Tuning a minibinder against TagO

The starting design is a 64-residue minibinder that lays two helices against TagO, a type VI secretion system-associated protein from Enterobacteriaceae. All structures and outcomes here are computed predictions, untested by experiment.

Target sequence, possibly a single domain: MGLLSLLPLLIPVLTPAGAAEDMSFRQCQQEPDAQVRLACYDALARYQTSPARQKEAEDPDNAWQEETSSGDNMTLQRKVGTGTVFSVACLNQITRVRVRLTQPWEGDVVVAMVDGLPASGNWFVREGGHLLEFGRGLVAINELKRWSGQNELTLRGENGRELRIPLDGLSEAVIPLRHRCQW

Starting binder: QLSTSEYYLYFKKNMYESFKKRLQKKKDDGGEGDEEEDEKYLNKIDDFAEKLKKKIEEFEKEAQ

The predicted pose of the binder on its target:
Amino acid sequence: MGLLSLLPLLIPVLTPAGAAEDMSFRQCQQEPDAQVRLACYDALARYQTSPARQKEAEDPDNAWQEETSSGDNMTLQRKVGTGTVFSVACLNQITRVRVRLTQPWEGDVVVAMVDGLPASGNWFVREGGHLLEFGRGLVAINELKRWSGQNELTLRGENGRELRIPLDGLSEAVIPLRHRCQW
Amino acid sequence: QLSTSEYYLYFKKNMYESFKKRLQKKKDDGGEGDEEEDEKYLNKIDDFAEKLKKKIEEFEKEAQ
Repeated sequence: MGLLSLLPLLIPVLTPAGAAEDMSFRQCQQEPDAQVRLACYDALARYQTSPARQKEAEDPDNAWQEETSSGDNMTLQRKVGTGTVFSVACLNQITRVRVRLTQPWEGDVVVAMVDGLPASGNWFVREGGHLLEFGRGLVAINELKRWSGQNELTLRGENGRELRIPLDGLSEAVIPLRHRCQW
Repeated sequence: QLSTSEYYLYFKKNMYESFKKRLQKKKDDGGEGDEEEDEKYLNKIDDFAEKLKKKIEEFEKEAQ
């Protein structure tokens, strides 16, 4: 059974943008016209260094990352663009959901939606706007359970600022944290 | 899905910009423009981008 030649095609199914980059690079290599080939590589390099990427779920820096610290503390986090870190933490057996921002949030209003539908519960602005926090304990746990199978959390401010946080893979990635925080 | 369409349009735009930058450098170096030749390369970029779009769409269709 010669199955080894099929493995590369099965791996990138969850990463449309990553697959598109790989296909672009291969097509660049196969282009016989030197001027078109150079334009192709320039475009690929420009995309890979772009600060304005809109979807980074397939980027290694945008993968779910887990950190374990002393005393059964655990944090699951994901970088979202260049200035937003979404995290779920188990700190002293208390589950917390947070968004950390390099540019401070303006005002006190956070309107949350999941896949375009209003989310329950309240988000609070902390640390001069650099931290958005959704409840803790049971409130956070129940909301995380409702996010299972959903694709995007949107946080909107009173001035029209909008954060879009991909939720793909969260229900699987959070399983060790759920065990650690006993929920 | 949505990100694939935006990716290919962004890629096509950057291919155009790369080519335009080299045309400007050729003018700066005293070279003469060739309008027919320039149009030929722009058409090749369009064809290249369309092929890329179709390959990505085929990959996504078969992966579902």

On the binder's first helix, Y7, F11 and M15 cover a largely nonpolar target patch that includes A20, C40, A43, L44 and Y47, while binder S18 and R22 engage target D42. On the second helix, F48, L52, I56 and F59 follow the target's surface from V36 to A19. Every change below is made in the binder, starting from the incumbent, the best design so far.

1. Q: What do M15W and S18E do? A: The modelled interaction gets much weaker. Binder M15 rests on target A39 and C40, and binder S18 hydrogen-bonds to target D42. The variant cannot be placed reliably, but tryptophan may be too bulky here, and glutamate may repel the aspartate.

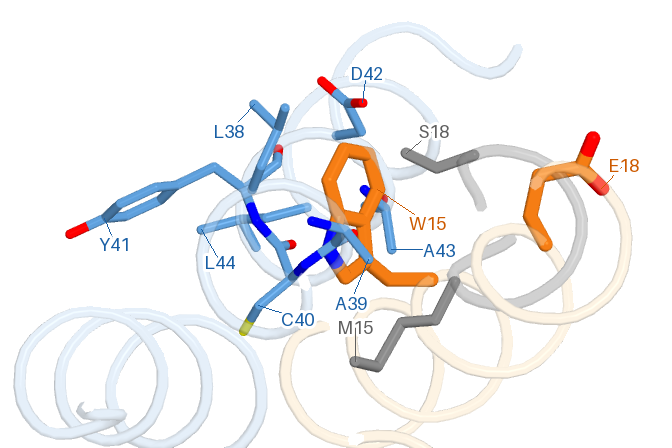
M15W and S18E are overlaid on the earlier pose near target A39, C40 and D42, with old side chains gray, new ones orange and target residues blue. Each close-up shows one of several predicted models, with close polar atoms joined by dashes; the description keeps to bonds found in a majority of the models.

2. Q: How about F11L with K44N? A: The pair is predicted to diminish binding. Binder F11 covers target S24, C40, A43 and L44, while binder K44 forms a salt bridge with target D33. The new pose is uncertain, though leucine offers less surface and asparagine has no charge to pair.

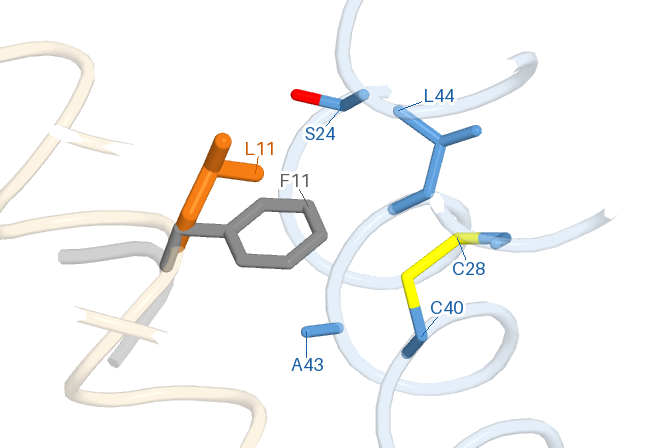
F11L is overlaid on the earlier pose among target S24, C40, A43 and L44.

3. Q: What follows from N14L and F48I? A: Together they are predicted to be deleterious. Binder N14 lies against target A43 and R46, and binder F48 spans target Q27, E31, V36 and C40. Isoleucine may not reach across that patch, but no dependable pose shows which change matters.

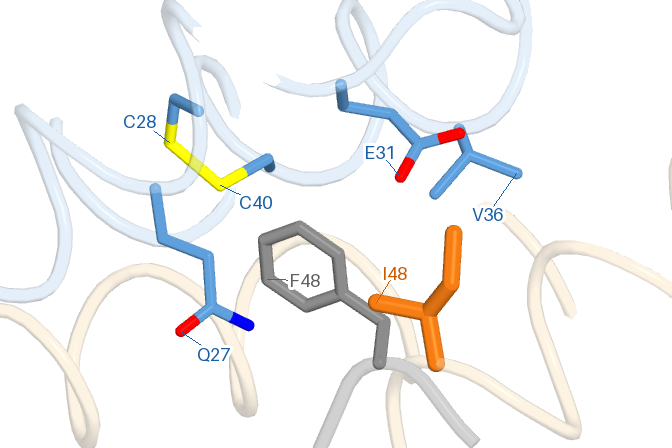
F48I appears on the earlier pose beside target Q27, E31, V36 and C40.

4. Q: And F48Y with L52K? A: Predicted binding falls sharply. Binder L52 nestles against target M23, S24 and Q27, next to the binder's F48 ring. Burying a charge and a hydroxyl there could be costly, although the variant's placement is unresolved.

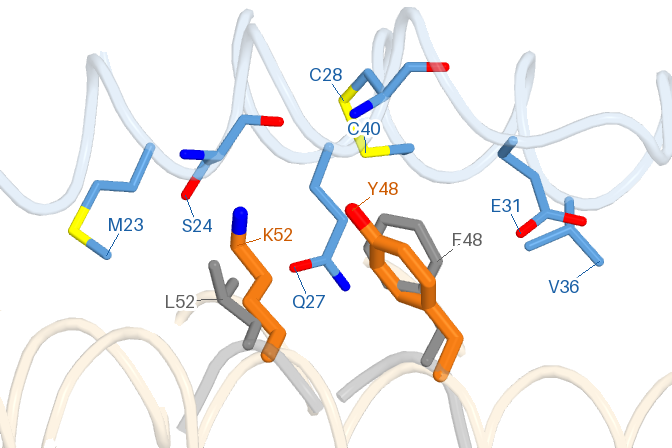
F48Y and L52K are laid onto the earlier pose near target M23, Q27 and V36.

5. Q: What happens with K44R and F59Y? A: They are predicted to be neutral, so the incumbent stays. Arginine keeps the salt bridge to target D33, and tyrosine still touches target A19 and M23, as might be expected of similar side chains. The pose shifts, bringing binder Y10 to target S50 and breaking binder E17's salt bridge with target R46.

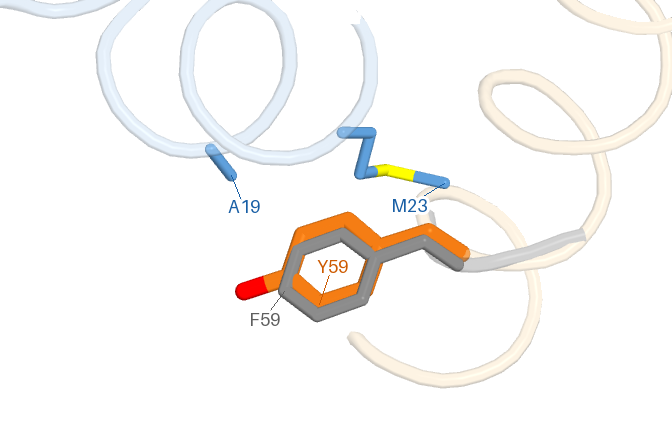
F59Y is shown by target A19 and M23, with the old binder laid onto the new pose.

6. Q: How do K51F and I56M fare? A: The modelled interaction gets weaker. Binder K51 only grazes target Q27, whereas binder I56 sits on target A20 and M23. The variant has no trustworthy pose, and the old contacts do not explain the loss.

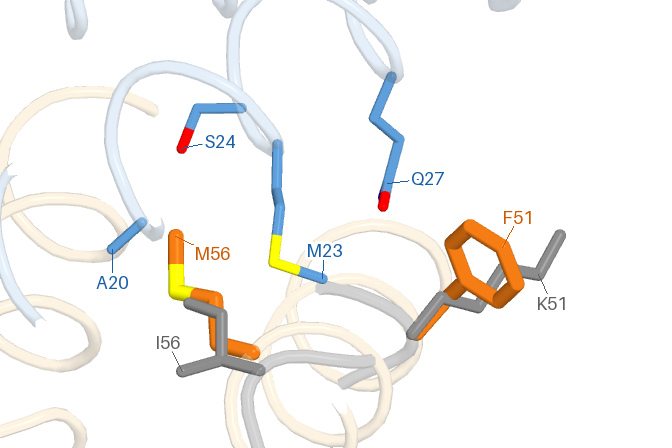
I56M and K51F are overlaid on the earlier pose near target A20, M23 and Q27.

7. Q: What about Y7F and N14M? A: This variant is predicted to diminish binding. Its placement is unclear, but phenylalanine lacks the hydroxyl that lets binder Y7 hydrogen-bond to target S24. Binder N14 again gives way to a nonpolar residue, so either change could be responsible.

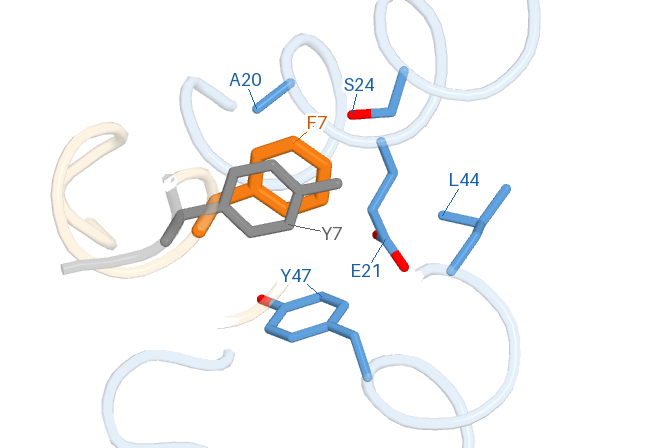
Y7F appears on the earlier pose among target A20, S24 and Y47.

8. Q: What comes of K21E and G33D? A: They are predicted to boost binding, and the variant becomes the incumbent. Binder K21 has no lasting contact, but in a shifted pose its replacement forms a salt bridge with target R46, taking over from binder E17. That charge match plausibly helps. Binder loop position 33 makes no steady contact before or after, though an indirect effect is possible.

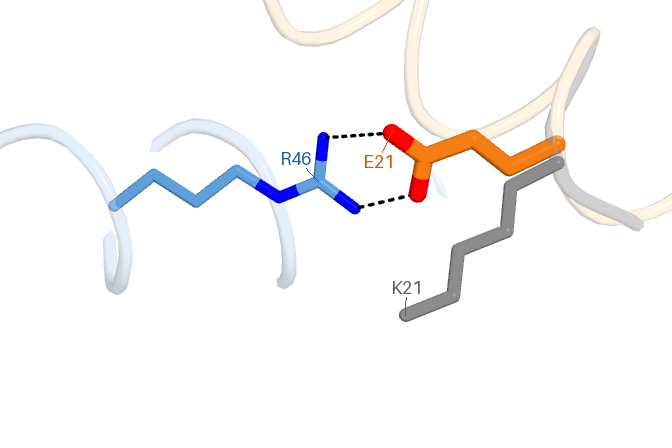
K21E is shown by target R46, with the old binder laid onto the new pose.

9. Q: How about Y10F with K55S? A: The modelled interaction gets stronger, and both changes are carried forward. The binder's ring keeps target Y47, S50 and A52 and adds R46, suggesting that this site has no need of the hydroxyl. Binder position 55 stays marginal. Elsewhere, binder Q1 gains backbone hydrogen bonds with target K55 and A57, while binder T4 leaves target P16.

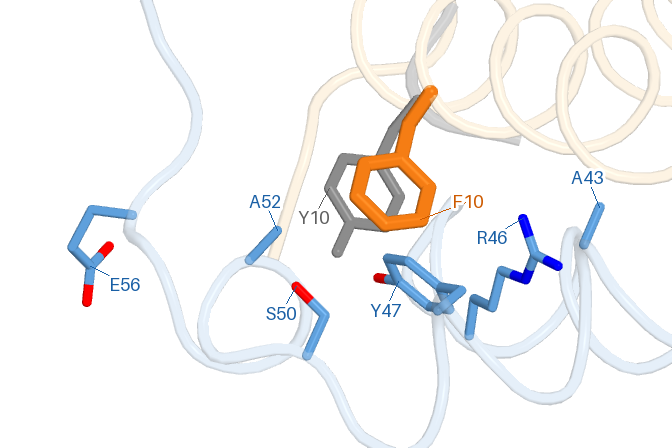
Y10F is shown among target R46, Y47, S50 and A52.

10. Q: What do Y8S and R22Y do? A: The combination is predicted to be deleterious. Binder R22 hydrogen-bonds to target Q35, touches target L38 and pairs with target D42, whereas tyrosine merely leans on that glutamine. Losing this network seems likelier to matter than losing binder Y8's faint touch on target E66 and T68.

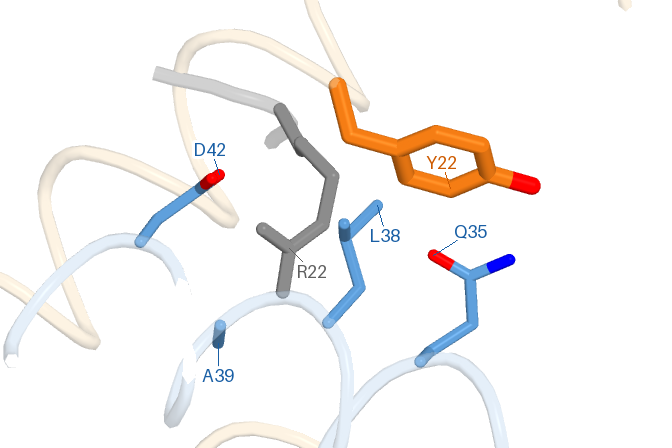
R22Y is shown beside target Q35, L38 and D42.

11. Q: And L9I with L42Y? A: These are predicted to be beneficial, giving a new incumbent. Binder position 9 keeps target W64 and E66 and trades L76 for Q65 and A173. Binder position 42 goes from resting on target R180 to skimming it and H179. Isoleucine's branched shape may suit the target's strand, but neither change is tested alone.

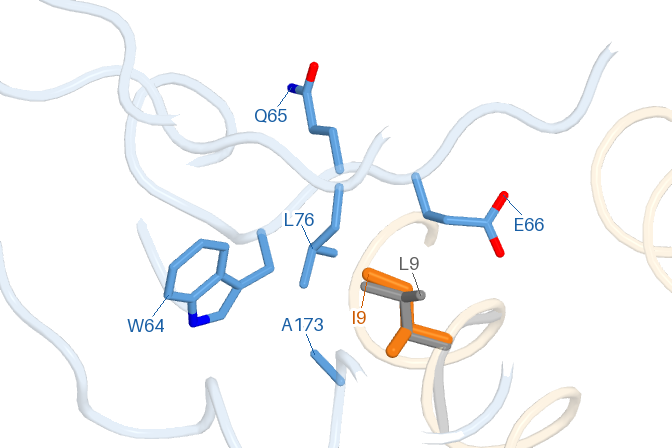
L9I is shown with target W64, Q65, E66, L76 and A173.

12. Q: What follows from S3N and D46G? A: Predicted binding weakens. Binder D46 touches target T68 and forms a salt bridge with target R180; glycine does neither and may loosen the helix. Binder position 3 loses its light contacts, and as the pose shifts, binder Q1 and S5 lose their hydrogen bonds to the target's backbone.

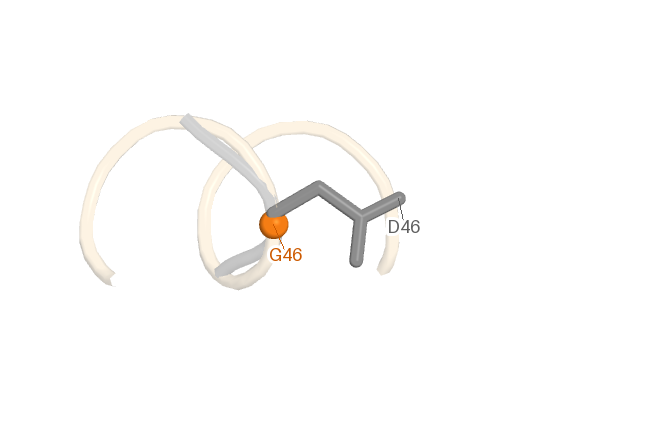
D46G is shown with the old binder laid onto the new pose and no target residue near enough to draw.

13. Q: How do K13R and I56F fare? A: The modelled interaction is essentially unchanged, and neither is kept. Arginine stays against target E172 and I175 but gives up lysine's salt bridge to the former and its contact with target P176. Phenylalanine meets target A20 and M23 as isoleucine does. Both may be tolerated, or their effects may cancel.

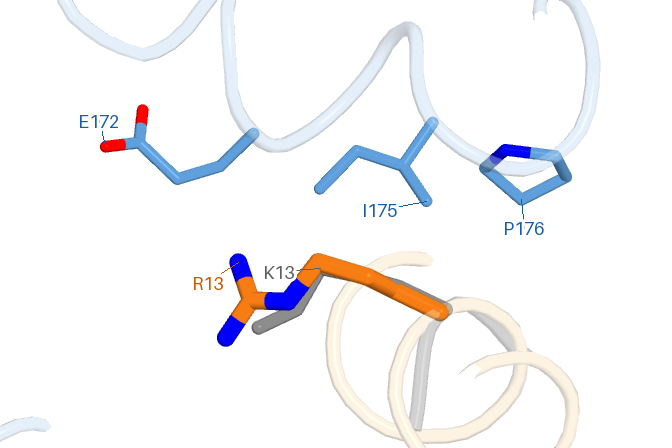
K13R is shown near target E172, I175 and P176.

14. Q: What happens with F10L and E17G? A: They are predicted to diminish binding greatly. Of the ring's target partners, leucine retains only Y47, and binder Q1 loses its backbone pairing. Binder position 17 leaves target I175 and only brushes target R46. Reduced packing and a glycine within the helix may both contribute.

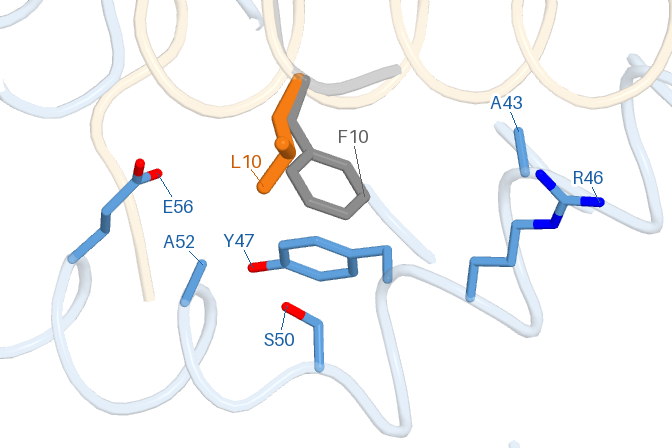
F10L is shown among target R46, Y47, S50 and A52.

15. Q: What about L2I and Y7K? A: The modelled interaction gets far weaker. Binder L2 lies against target Y47, A52 and K55, while isoleucine finds no steady partner. Lysine at binder position 7 keeps target Y47 but loses A20 and the hydrogen bond to S24. New contacts between binder E6 and target W64 apparently cannot compensate.

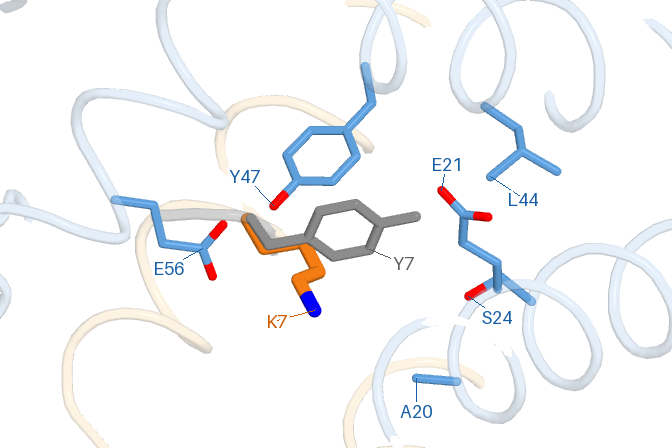
Y7K is shown beside target A20, S24 and Y47.

16. Q: What comes of E17A and K20E? A: The pair is predicted to be deleterious. Alanine loses binder E17's contact with target I175, while binder position 20 stays on target H179 and adds a hydrogen bond to it. Since alanine favors helices, the lost contact is a better common explanation for E17A and E17G than helix stability, though neither is isolated.

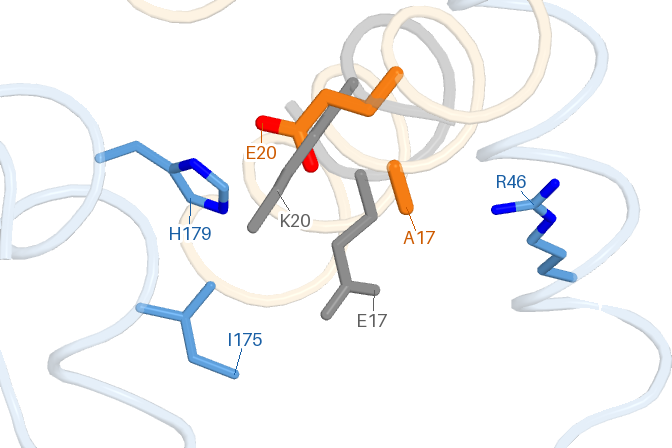
E17A and K20E are shown with target R46, I175 and H179.

17. Q: How about E39D with Y41Q? A: Binding is predicted to diminish. Binder E39 forms a salt bridge with target R180, despite lying near the like-charged target D72; the shorter aspartate has no steady contact. Glutamine keeps target Q35 and replaces the ring's packing on target D33 with a hydrogen bond. Lost reach or lost aromatic surface could explain the result.

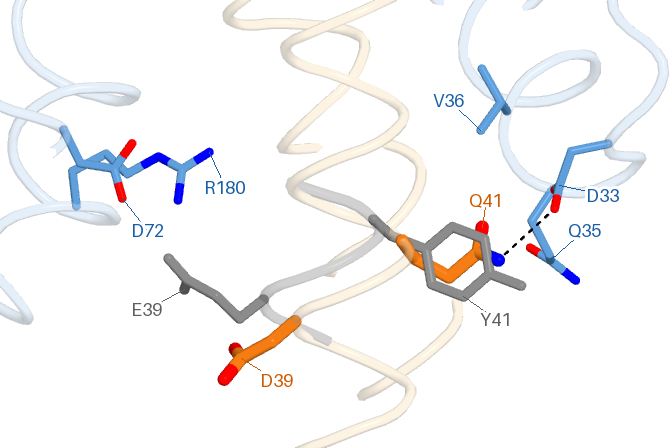
Y41Q and E39D are shown with target D33, Q35, D72 and R180.

The best design is variant 11, which carries L9I, Y10F, K21E, G33D, L42Y and K55S. Its modelled interaction is far stronger than the starting design's, and its interface is predicted with confidence.

Final binder: QLSTSEYYIFFKKNMYESFKERLQKKKDDGGEDDEEEDEKYYNKIDDFAEKLKKSIEEFEKEAQ

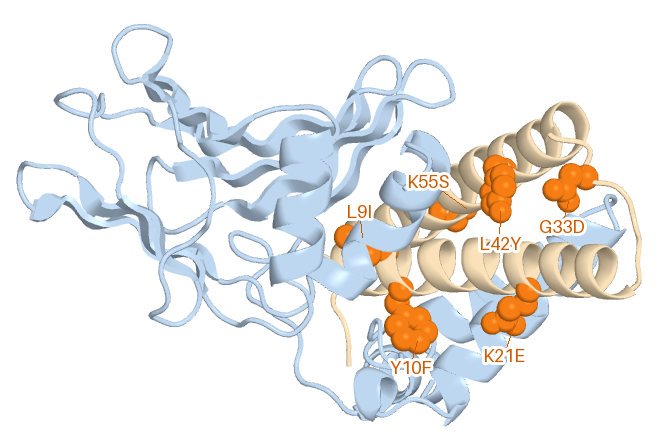
The final complex has the target in pale blue, the binder in pale orange and side chains that differ from the start as orange spheres.

Because the changes come in pairs, the lessons for single positions are inferences. The predictions favor an aromatic and nonpolar core on the binder: tyrosine at 7 to reach target S24, phenylalanine at 10 beside target Y47, and binder F11, M15, F48 and L52 over the target's helices. Binder I9 appears to suit the strand around target W64.

Around that core, they favor complementary polar groups: binder E21 for target R46, binder S18 and R22 for target D42, lysine or arginine at binder 44 for target D33, and binder E39 and D46 for target R180. Binder L2, N14 and E17 also look worth keeping. The predictions argue against shrinking the core rings, placing lysine at 7 or 52, crowding position 15, shortening salt-bridging side chains and putting glycine into either helix.